# Editing an antibody Fv against Shewanella YscG

The target is a YscG family type III secretion protein from Shewanella.

Target sequence: MNELSFQQQAALTAKLFRLGNEPEASQQLIQCLNILEQNHKNILSSVQMQQTIGLALQAQENQDWLGLADYLEYEMVALIHS

Starting Fv, numbered sequentially along each chain: VH: QVQLVQSGAEVKKPGSSVKVSCKASGYMALLGTAHWVRQAPGQGLEWMGWIQPYNGNTQYNEKFKGRVTITADKSTSTAYMELSSLRSEDTAVYYCARLLLLVLYWGQGTTVTVSS VL: DIQMTQSPSSLSASVGDRVTITCKASQNIGGVLAWYQQKPGKAPKSLISSASRLQSGVPSRFSGSGSGTDFTLTISSLQPEDFATYFCQQQYSDPYTFGQGTKVEIK

Co-folded model of the target and the binder:
């Protein structure tokens, strides 16, 4: 019914990563990226956001869950509000 | 990085329906949206609609509203497009495409021929 | 709906030529535009996303530029494998419309 903002979804996802609930966090990450693509296409197309997404996906690949959480909740949210 | 495989060619009579499948595999197969695009012989590309496989939300091009139904099976990472009340002008190659972070990854296409 | 108009509709060029194709949107789409290459009988292939981001495996002779309403695809030195039809697409709002295509032919 109510769709979360990117900031709200990213905060939920980051919390799950920091608590070590990786399976649930990974599912919620899909929703973060879907919101970004649907509602923030101009920012998504920017060089800065593309670089930040690259770093976040690298963090995921390296299982750096705390770094990934920071990219979601702080770096990406800051870019959306800039 | 995502691979899309579509179902085989179809020959249909006017008034019937066709359902084309598109199975996704590869990196985060539930991410993004699954799109359907068609191309009539010698013509350009025409967007038909999309579905988000993760949650089932859809959007349709108004031109096809009432005749097209797009669905997805999350467990098999497969999207479907069904076009009803077929006419000869629906003869085309039907592509599925997956939009992932603003990049489209295309299936091989499915030829649908509508002839009496 | 956002109309996407490509120019020219076709062109003839020689290997080594610099080729420029333009795409104009009927309203501001920011940078949310993609370019595709299609050869006969084949599915389109993604070349450029976000107006200027070159896709993996696409030769560096391809480049894209533009924002707002006016966009350009450039092939700096045309190669034999570049003879194809090129499409732009806006991904800003549905329906996600395509340009009518530009056919690049060998002279």
């Amino acid at each position: 019914m109510n769709e979360l903002s990117f900031q709200q979804q990213a905060a939920l996802t980051a919390k799950l990563f920091r608590l070590g609930n990786e399976p649930e966090a990974s599912q919620q990450l899909i929703q973060c990226l879907n919101i970004l693509e649907q509602n923030h296409k101009n920012i998504l197309s920017s060089v800065q956001m593309q670089q930040t997404i690259g770093l976040a996906l690298q963090a995921q690949e390296n299982q750096d869950w705390l770094g990934l959480a920071d990219y979601l909740e702080y770096e990406m949210v800051a870019l959306i509000h800039s | 990085q995502v691979q899309l495989v579509q179902s085989g060619a179809e020959v249909k009579k006017p008034g019937s329906s066709v359902k084309v499948s598109c199975k996704a595999s590869g990196y985060m197969a539930l991410l993004g949206t699954a799109h359907w695009v068609r191309q009539a012989p010698g013509q350009g590309l025409e967007w038909m609609g999309w579905i988000q496989p993760y949650n089932g939300n859809t959007q349709y091009n108004e031109k096809f509203k009432g005749r097209v139904t797009i669905t997805a099976d999350k467990s098999t990472s497969t999207a479907y497009m069904e076009l009803s009340s077929l006419r000869s002008e629906d003869t085309a190659v039907y592509y599925c495409a997956r939009l992932l972070l603003l990049v489209l990854y295309w299936g091989q296409g499915t030829t649908v021929t509508v002839s009496s | 709906d956002i109309q996407m108009t490509q120019s020219p509709s076709s062109l003839s060029a020689s290997v080594g030529d610099r080729v420029t194709i333009t795409c104009k949107a009927s309203q501001n789409i920011g940078g949310v535009l993609a370019w595709y290459q299609q050869k006969p009988g084949k599915a389109p292939k993604s070349l450029i996303s976000s107006a200027s981001r070159l896709q993996s495996g696409v030769p560096s002779r391809f480049s894209g530029s533009g924002s707002g309403t006016d966009f350009t695809l450039t092939i700096s030195s045309l190669q034999p494998e570049d003879f194809a039809t090129y499409f732009c697409q806006q991904q800003y709002s549905d329906p996600y419309t395509f340009g009518q295509g530009t056919k690049v032919e060998i002279k």

All structures and effects on binding described here are computed, not measured.

## Design 1: VL G31→K

Compared with the starting Fv, VL G31→K produces tighter predicted binding. The CDR-L1 glycine only grazes target N42 and S45, and so does the lysine. A long, charged side chain may be comfortable beside these polar residues, but no new contact explains the gain. This design becomes the parent.

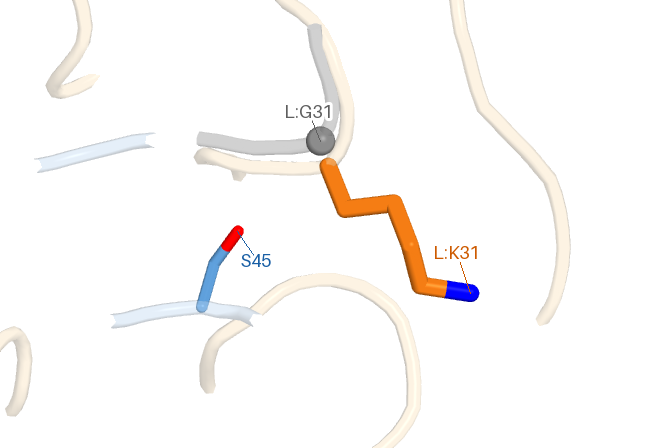
VL G31→K near target S45, with the old side chain in gray, the new one in orange and the target in blue. The close-ups each come from a single predicted structure, whose polar contacts are dashed; only those that persist from model to model count as bonds in the text.

## Design 2: VL K31→G + VL R53→N

The predicted effect of VL K31→G + VL R53→N on binding is strongly detrimental. The model no longer places the Fv reliably. The first edit restores the starting glycine, so only the second separates this design from the starting Fv. VL R53, in CDR-L2, lies against target Q50 and also hydrogen-bonds to it in the starting complex. Asparagine is probably too short to do the same. The parent is kept.

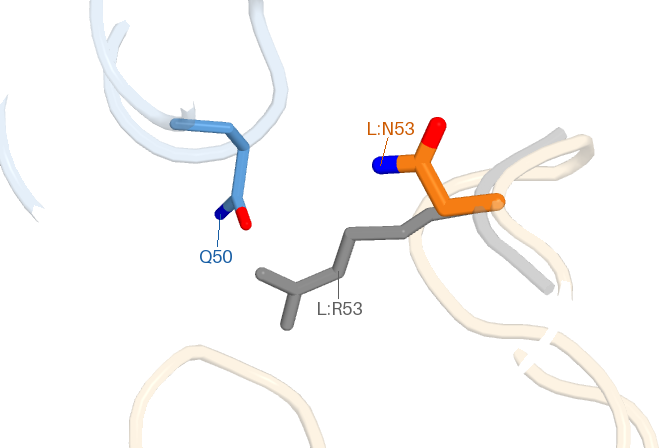
VL R53→N beside target Q50.

## Design 3: VH L101→Y + VL Y96→K

Calculations indicate that VH L101→Y + VL Y96→K strongly disfavors complex formation, and neither edit is kept. In the parent, the backbone of VH L101 in CDR-H3 hydrogen-bonds to target E37, while VL Y96 in CDR-L3 hydrogen-bonds to target K41. The variant has no dependable binding mode. Tyrosine could crowd CDR-H3, and lysine could repel target K41, but the two effects cannot be separated.

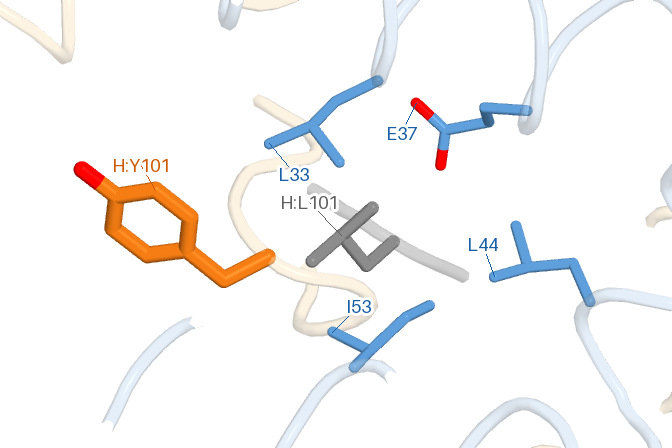
VH L101→Y, overlaid on the parent's pose, with target L33, E37, L44 and I53.

## Design 4: VL V32→T

For the VL V32→T variant, predicted affinity declines sharply. The CDR-L1 valine rests against target K41 and N42, whereas with threonine the position of the Fv becomes uncertain. The two side chains have nearly the same shape, but a hydroxyl replaces a methyl. This suggests a need for a nonpolar surface, plausibly against the hydrocarbon stem of the target lysine. Valine stays.

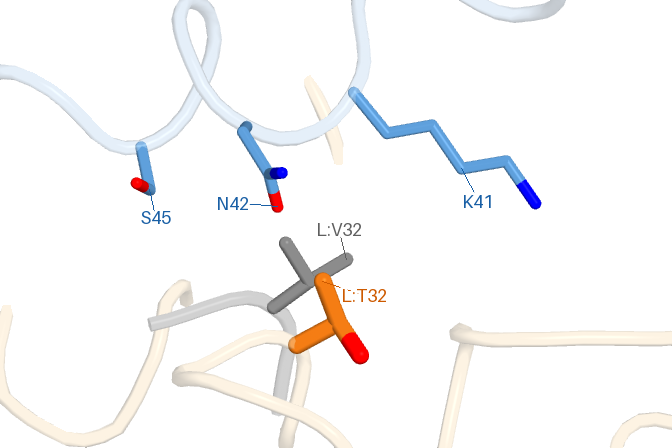
VL V32→T with target K41, N42 and S45.

## Design 5: VH M28→I

Relative to the parent, VH M28→I gives looser predicted binding. The CDR-H1 methionine leans on target I30, and the variant yields no trustworthy arrangement of the complex. Both residues are hydrophobic, so shape is the likelier issue: methionine is long and flexible, while isoleucine branches next to the backbone. The edit is dropped.

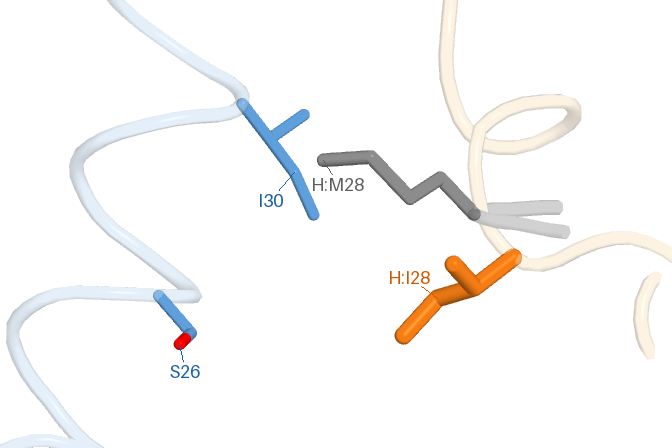
VH M28→I with target S26 and I30.

## Design 6: VL Y96→E

The computed effect of VL Y96→E on binding is detrimental. The tyrosine's hydrogen bond to target K41 gives way to a salt bridge, and elsewhere VH Y54 loses contact with target I30. Charge pairing may not repay the cost of stripping water from a carboxylate and removing an aromatic ring. With both charges now tried here, though lysine only alongside another edit, the neutral tyrosine remains.

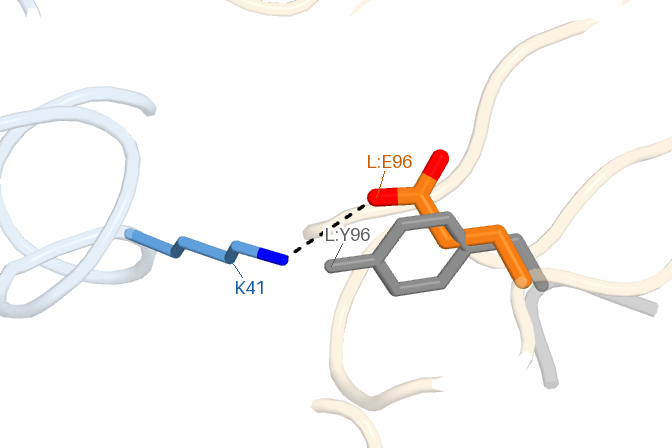
VL Y96→E facing target K41.

## Design 7: VH L104→M

Calculations indicate that VH L104→M favors complex formation. Neither leucine nor methionine at this CDR-H3 position touches the target consistently, so the contacts offer no explanation. An indirect effect on how the loop sits is possible. The new parent carries VL K31 and VH M104.

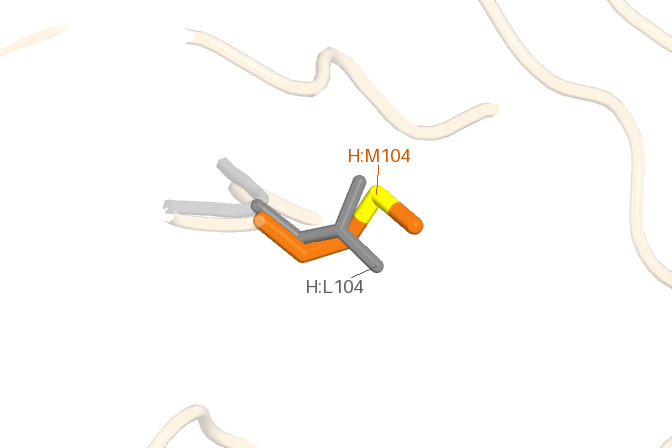
VH L104→M, with no target residue near enough to be shown.

## Design 8: VH L31→F

With VH L31→F, predicted affinity falls steeply. Phenylalanine meets target I30 and L33 just as the CDR-H1 leucine does, but its surroundings change. VH M28 leaves target I30, VH G32 loses its backbone hydrogen bond to target N34, and VH L101 trades target L44 for I53. The larger ring appears to keep its own contacts by displacing those of its neighbors. Leucine is retained.

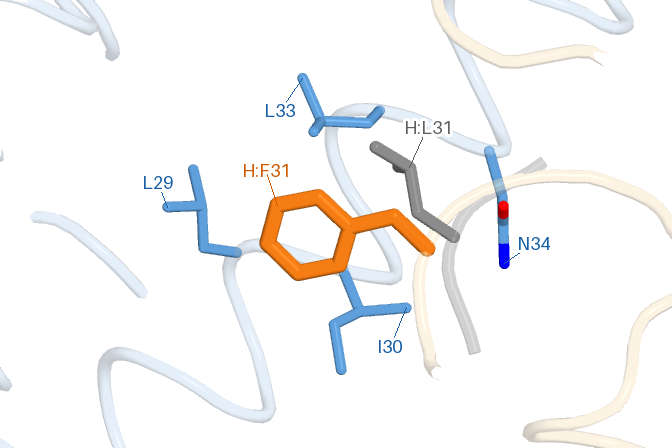
VH L31→F among target L29, I30, L33 and N34.

## Design 9: VH L31→I + VH L100→W

Compared with the parent, VH L31→I + VH L100→W produces much looser predicted binding. The parent's VH L31 contacts target I30 and L33, and VH L100 in CDR-H3 just brushes target E37. No reliable complex emerges for the variant. Isoleucine's branching may fit poorly, in keeping with the sensitivity to shape suggested by design 8, or tryptophan may be too bulky. Neither edit is isolated, and neither is kept.

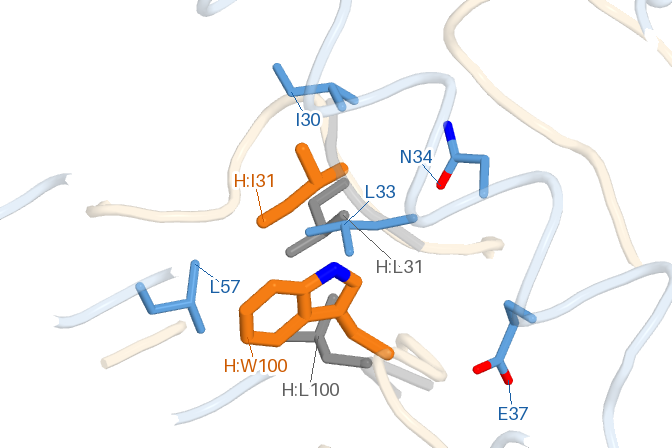
VH L31→I + VH L100→W with target I30, L33, N34, E37 and L57.

## Design 10: VH L99→E

The effect of VH L99→E on binding is predicted to be highly detrimental. The CDR-H3 leucine lies against target E37. Glutamate keeps that contact and adds a salt bridge to target K41, but it also brings two negative charges together. Meanwhile VH M28 and VH L30 lose target I30, and VH W50 loses target Q38. Repulsion probably outweighs the new ion pair and shifts the heavy chain. The parent stands.

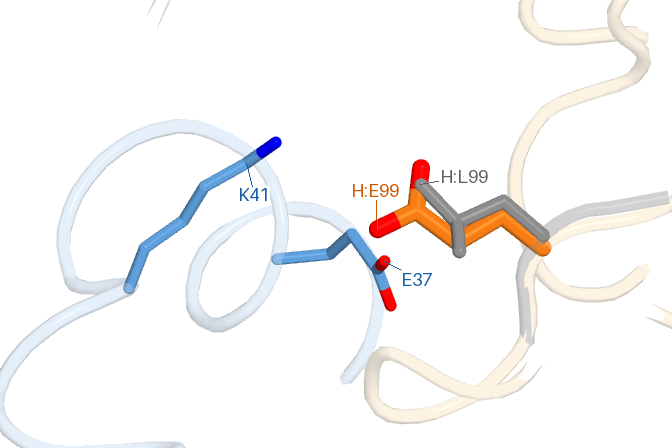
VH L99→E beside target E37 and K41.

## Design 11: VH A29→V + VH L30→G

In the calculations, VH A29→V + VH L30→G favors formation of the complex. In CDR-H1, VH A29 has no lasting contact, whereas valine lightly touches target I30. VH L30 presses against that isoleucine, while the glycine replacing it makes a backbone hydrogen bond to target N34. VH L31 also gives up its contact with target I30.

Glycine's flexibility may let the loop turn its backbone toward the asparagine, trading some nonpolar contact for a directed bond. The gain can only be assigned to the pair, and both edits join VL K31 and VH M104 in the parent.

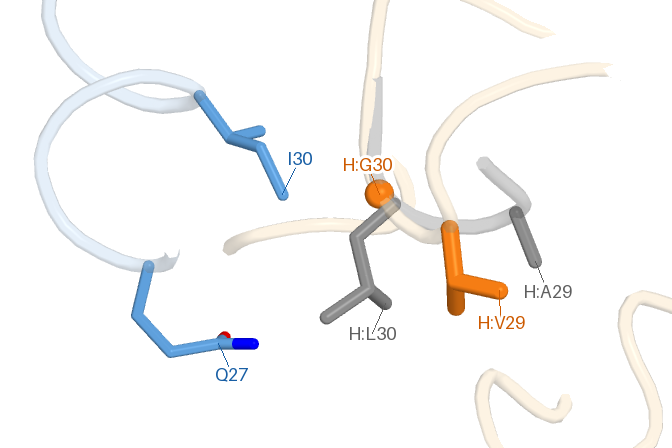
VH A29→V + VH L30→G near target Q27 and I30.

## Design 12: VL Q91→Y

For the VL Q91→Y variant, predicted affinity declines. The backbone of this CDR-L3 glutamine hydrogen-bonds to target K41, but tyrosine makes only a glancing contact, and added contact between VL V32 and target N42 does not make up the difference. A backbone bond still depends on the side chain leaving room for it, and the ring probably moves the loop or the lysine out of alignment. Glutamine stays.

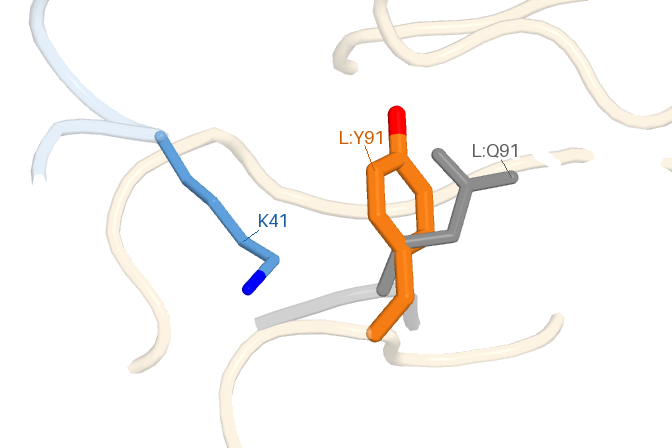
VL Q91→Y next to target K41.

## Design 13: VL Y92→N

Set against the parent, VL Y92→N gives roughly equivalent predicted binding. Both tyrosine and asparagine merely skim target K41 and N42 from CDR-L3, while VL V32 gains contact with target N42. The aromatic ring seems to contribute little here. The parent is unchanged.

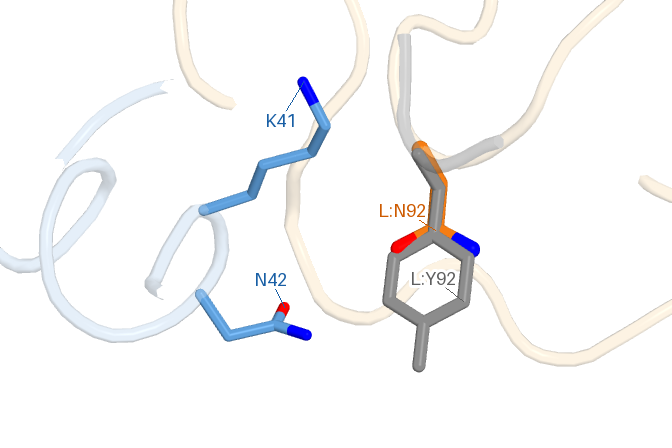
VL Y92→N with target K41 and N42.

## Design 14: VH T33→S + VL G30→N

The computed effect of VH T33→S + VL G30→N on binding is detrimental. In CDR-H1, threonine has a faint contact with target Q38 that serine does not maintain. In CDR-L1, glycine only just reaches target N42, whereas asparagine lies against it and forms a hydrogen bond. The visible gain in contact does not account for the result. The cost could come from losing the threonine methyl or the glycine's backbone freedom, and both edits are discarded.

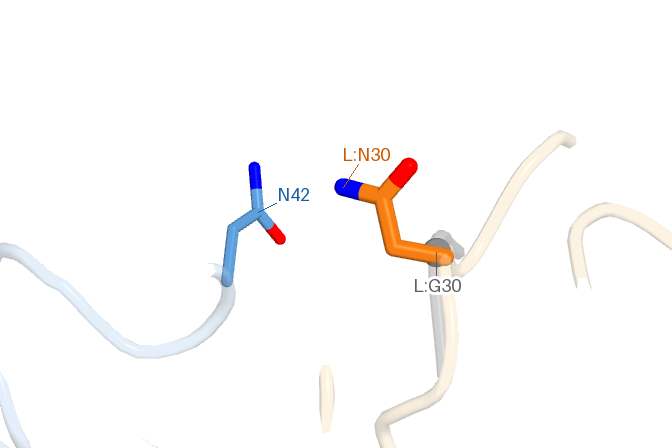
VL G30→N beside target N42.

## Design 15: VH Y54→W + VH L102→P

Calculations indicate that VH Y54→W + VH L102→P strongly disfavors complex formation, and the pair is not kept. VH Y54, in CDR-H2, hydrogen-bonds to the backbone of target Q27 and covers I30 and Q31. VH L102, in CDR-H3, makes a backbone hydrogen bond to target E37 and nestles against E37, L44 and S45.

The variant cannot be positioned with confidence. Tryptophan lacks the tyrosine hydroxyl, and proline has no backbone NH to donate, so either edit could be responsible.

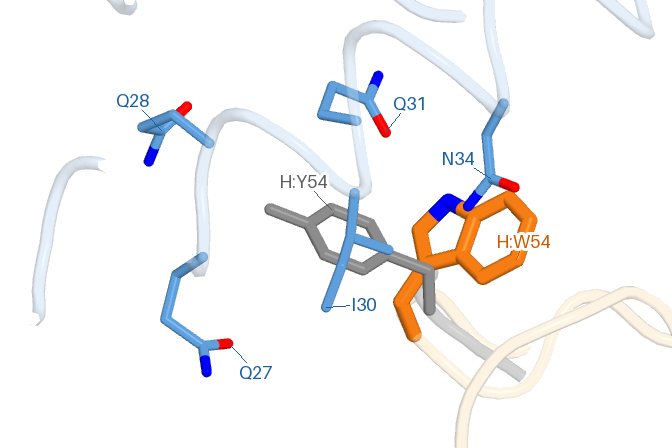
VH Y54→W, overlaid on the parent's pose, with target Q27, Q28, I30, Q31 and N34.

## Design 16: VL Y92→S

With VL Y92→S, predicted affinity holds about steady. Serine keeps the tyrosine's marginal contact with target K41 and loses the one with N42. Together with design 13, this suggests a peripheral position that accepts small polar residues as readily as a large ring. The parent retains tyrosine.

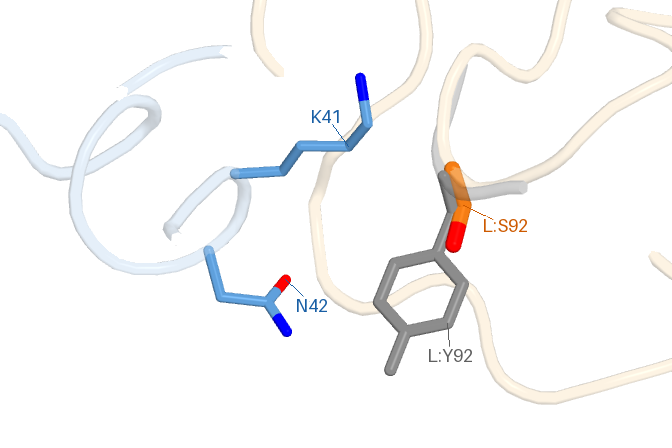
VL Y92→S near target K41 and N42.

## Design 17: VH T33→S + VH N55→S

Compared with the parent, VH T33→S + VH N55→S produces looser predicted binding. The light contact at VH position 33 moves from target Q38 to E37. VH position 55, in CDR-H2, has no stable contact with either side chain, and VH Q52 gains a hydrogen bond to target N34. These changes do not explain the decline. VH T33→S also appears in design 14, which casts suspicion on it, but it is never tried alone. Neither edit is kept.

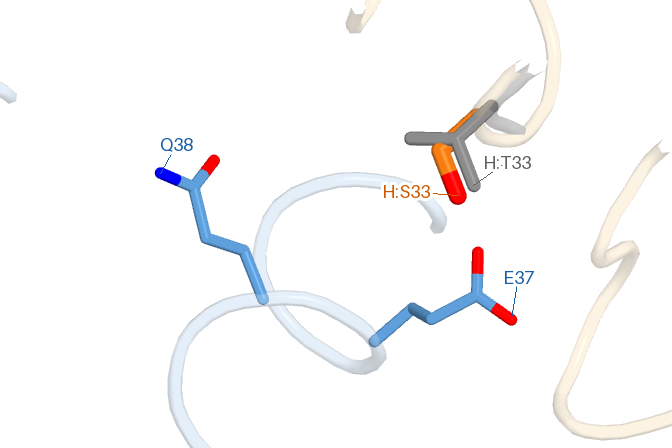
VH T33→S with target E37 and Q38.

## The final design

Design 11 is the best overall, carrying VL G31→K + VH L104→M + VH A29→V + VH L30→G. It is predicted to bind far better than the starting Fv, and its interface is modelled with confidence.

Final sequence: VH: QVQLVQSGAEVKKPGSSVKVSCKASGYMVGLGTAHWVRQAPGQGLEWMGWIQPYNGNTQYNEKFKGRVTITADKSTSTAYMELSSLRSEDTAVYYCARLLLLVMYWGQGTTVTVSS VL: DIQMTQSPSSLSASVGDRVTITCKASQNIGKVLAWYQQKPGKAPKSLISSASRLQSGVPSRFSGSGSGTDFTLTISSLQPEDFATYFCQQQYSDPYTFGQGTKVEIK

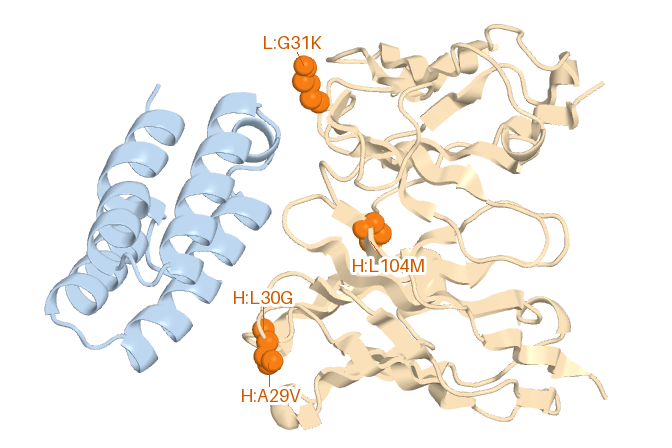
The final complex, with the target in pale blue, the Fv in pale orange and the side chains that differ from the start as orange spheres.

## What this target wants

The predictions favor nonpolar side chains of well-matched shape on the target's helical surface. VH M28 and VH Y54 cover target I30, VH L31 and VH L101 meet L33, and VH L102 reaches L44 and S45. Target E37 takes an uncharged neighbor in VH L99. Target K41 takes a nonpolar one in VL V32, along with a hydrogen bond from the neutral VL Y96. Nearby, VL S50 sits against target S45, and the long VL R53 reaches and bonds to Q50.

Much of the polar recognition uses the Fv backbone: VH G30 and VH G32 bond to target N34, VH L101 and VH L102 to E37, and VL Q91 to K41. VH Y54 in turn bonds to the backbone of target Q27. The predictions favor side chains that leave this geometry intact. They also prefer VL K31 and VH M104, for reasons the contacts do not reveal, and tolerate small polar residues at VL position 92.

They disfavor aromatic bulk at VH position 31 and VL position 91, isoleucine at VH position 28, and a hydroxyl at VL position 32. They also argue against glutamate at VH position 99 or VL position 96, where a salt bridge to target K41 forms but contacts elsewhere are lost.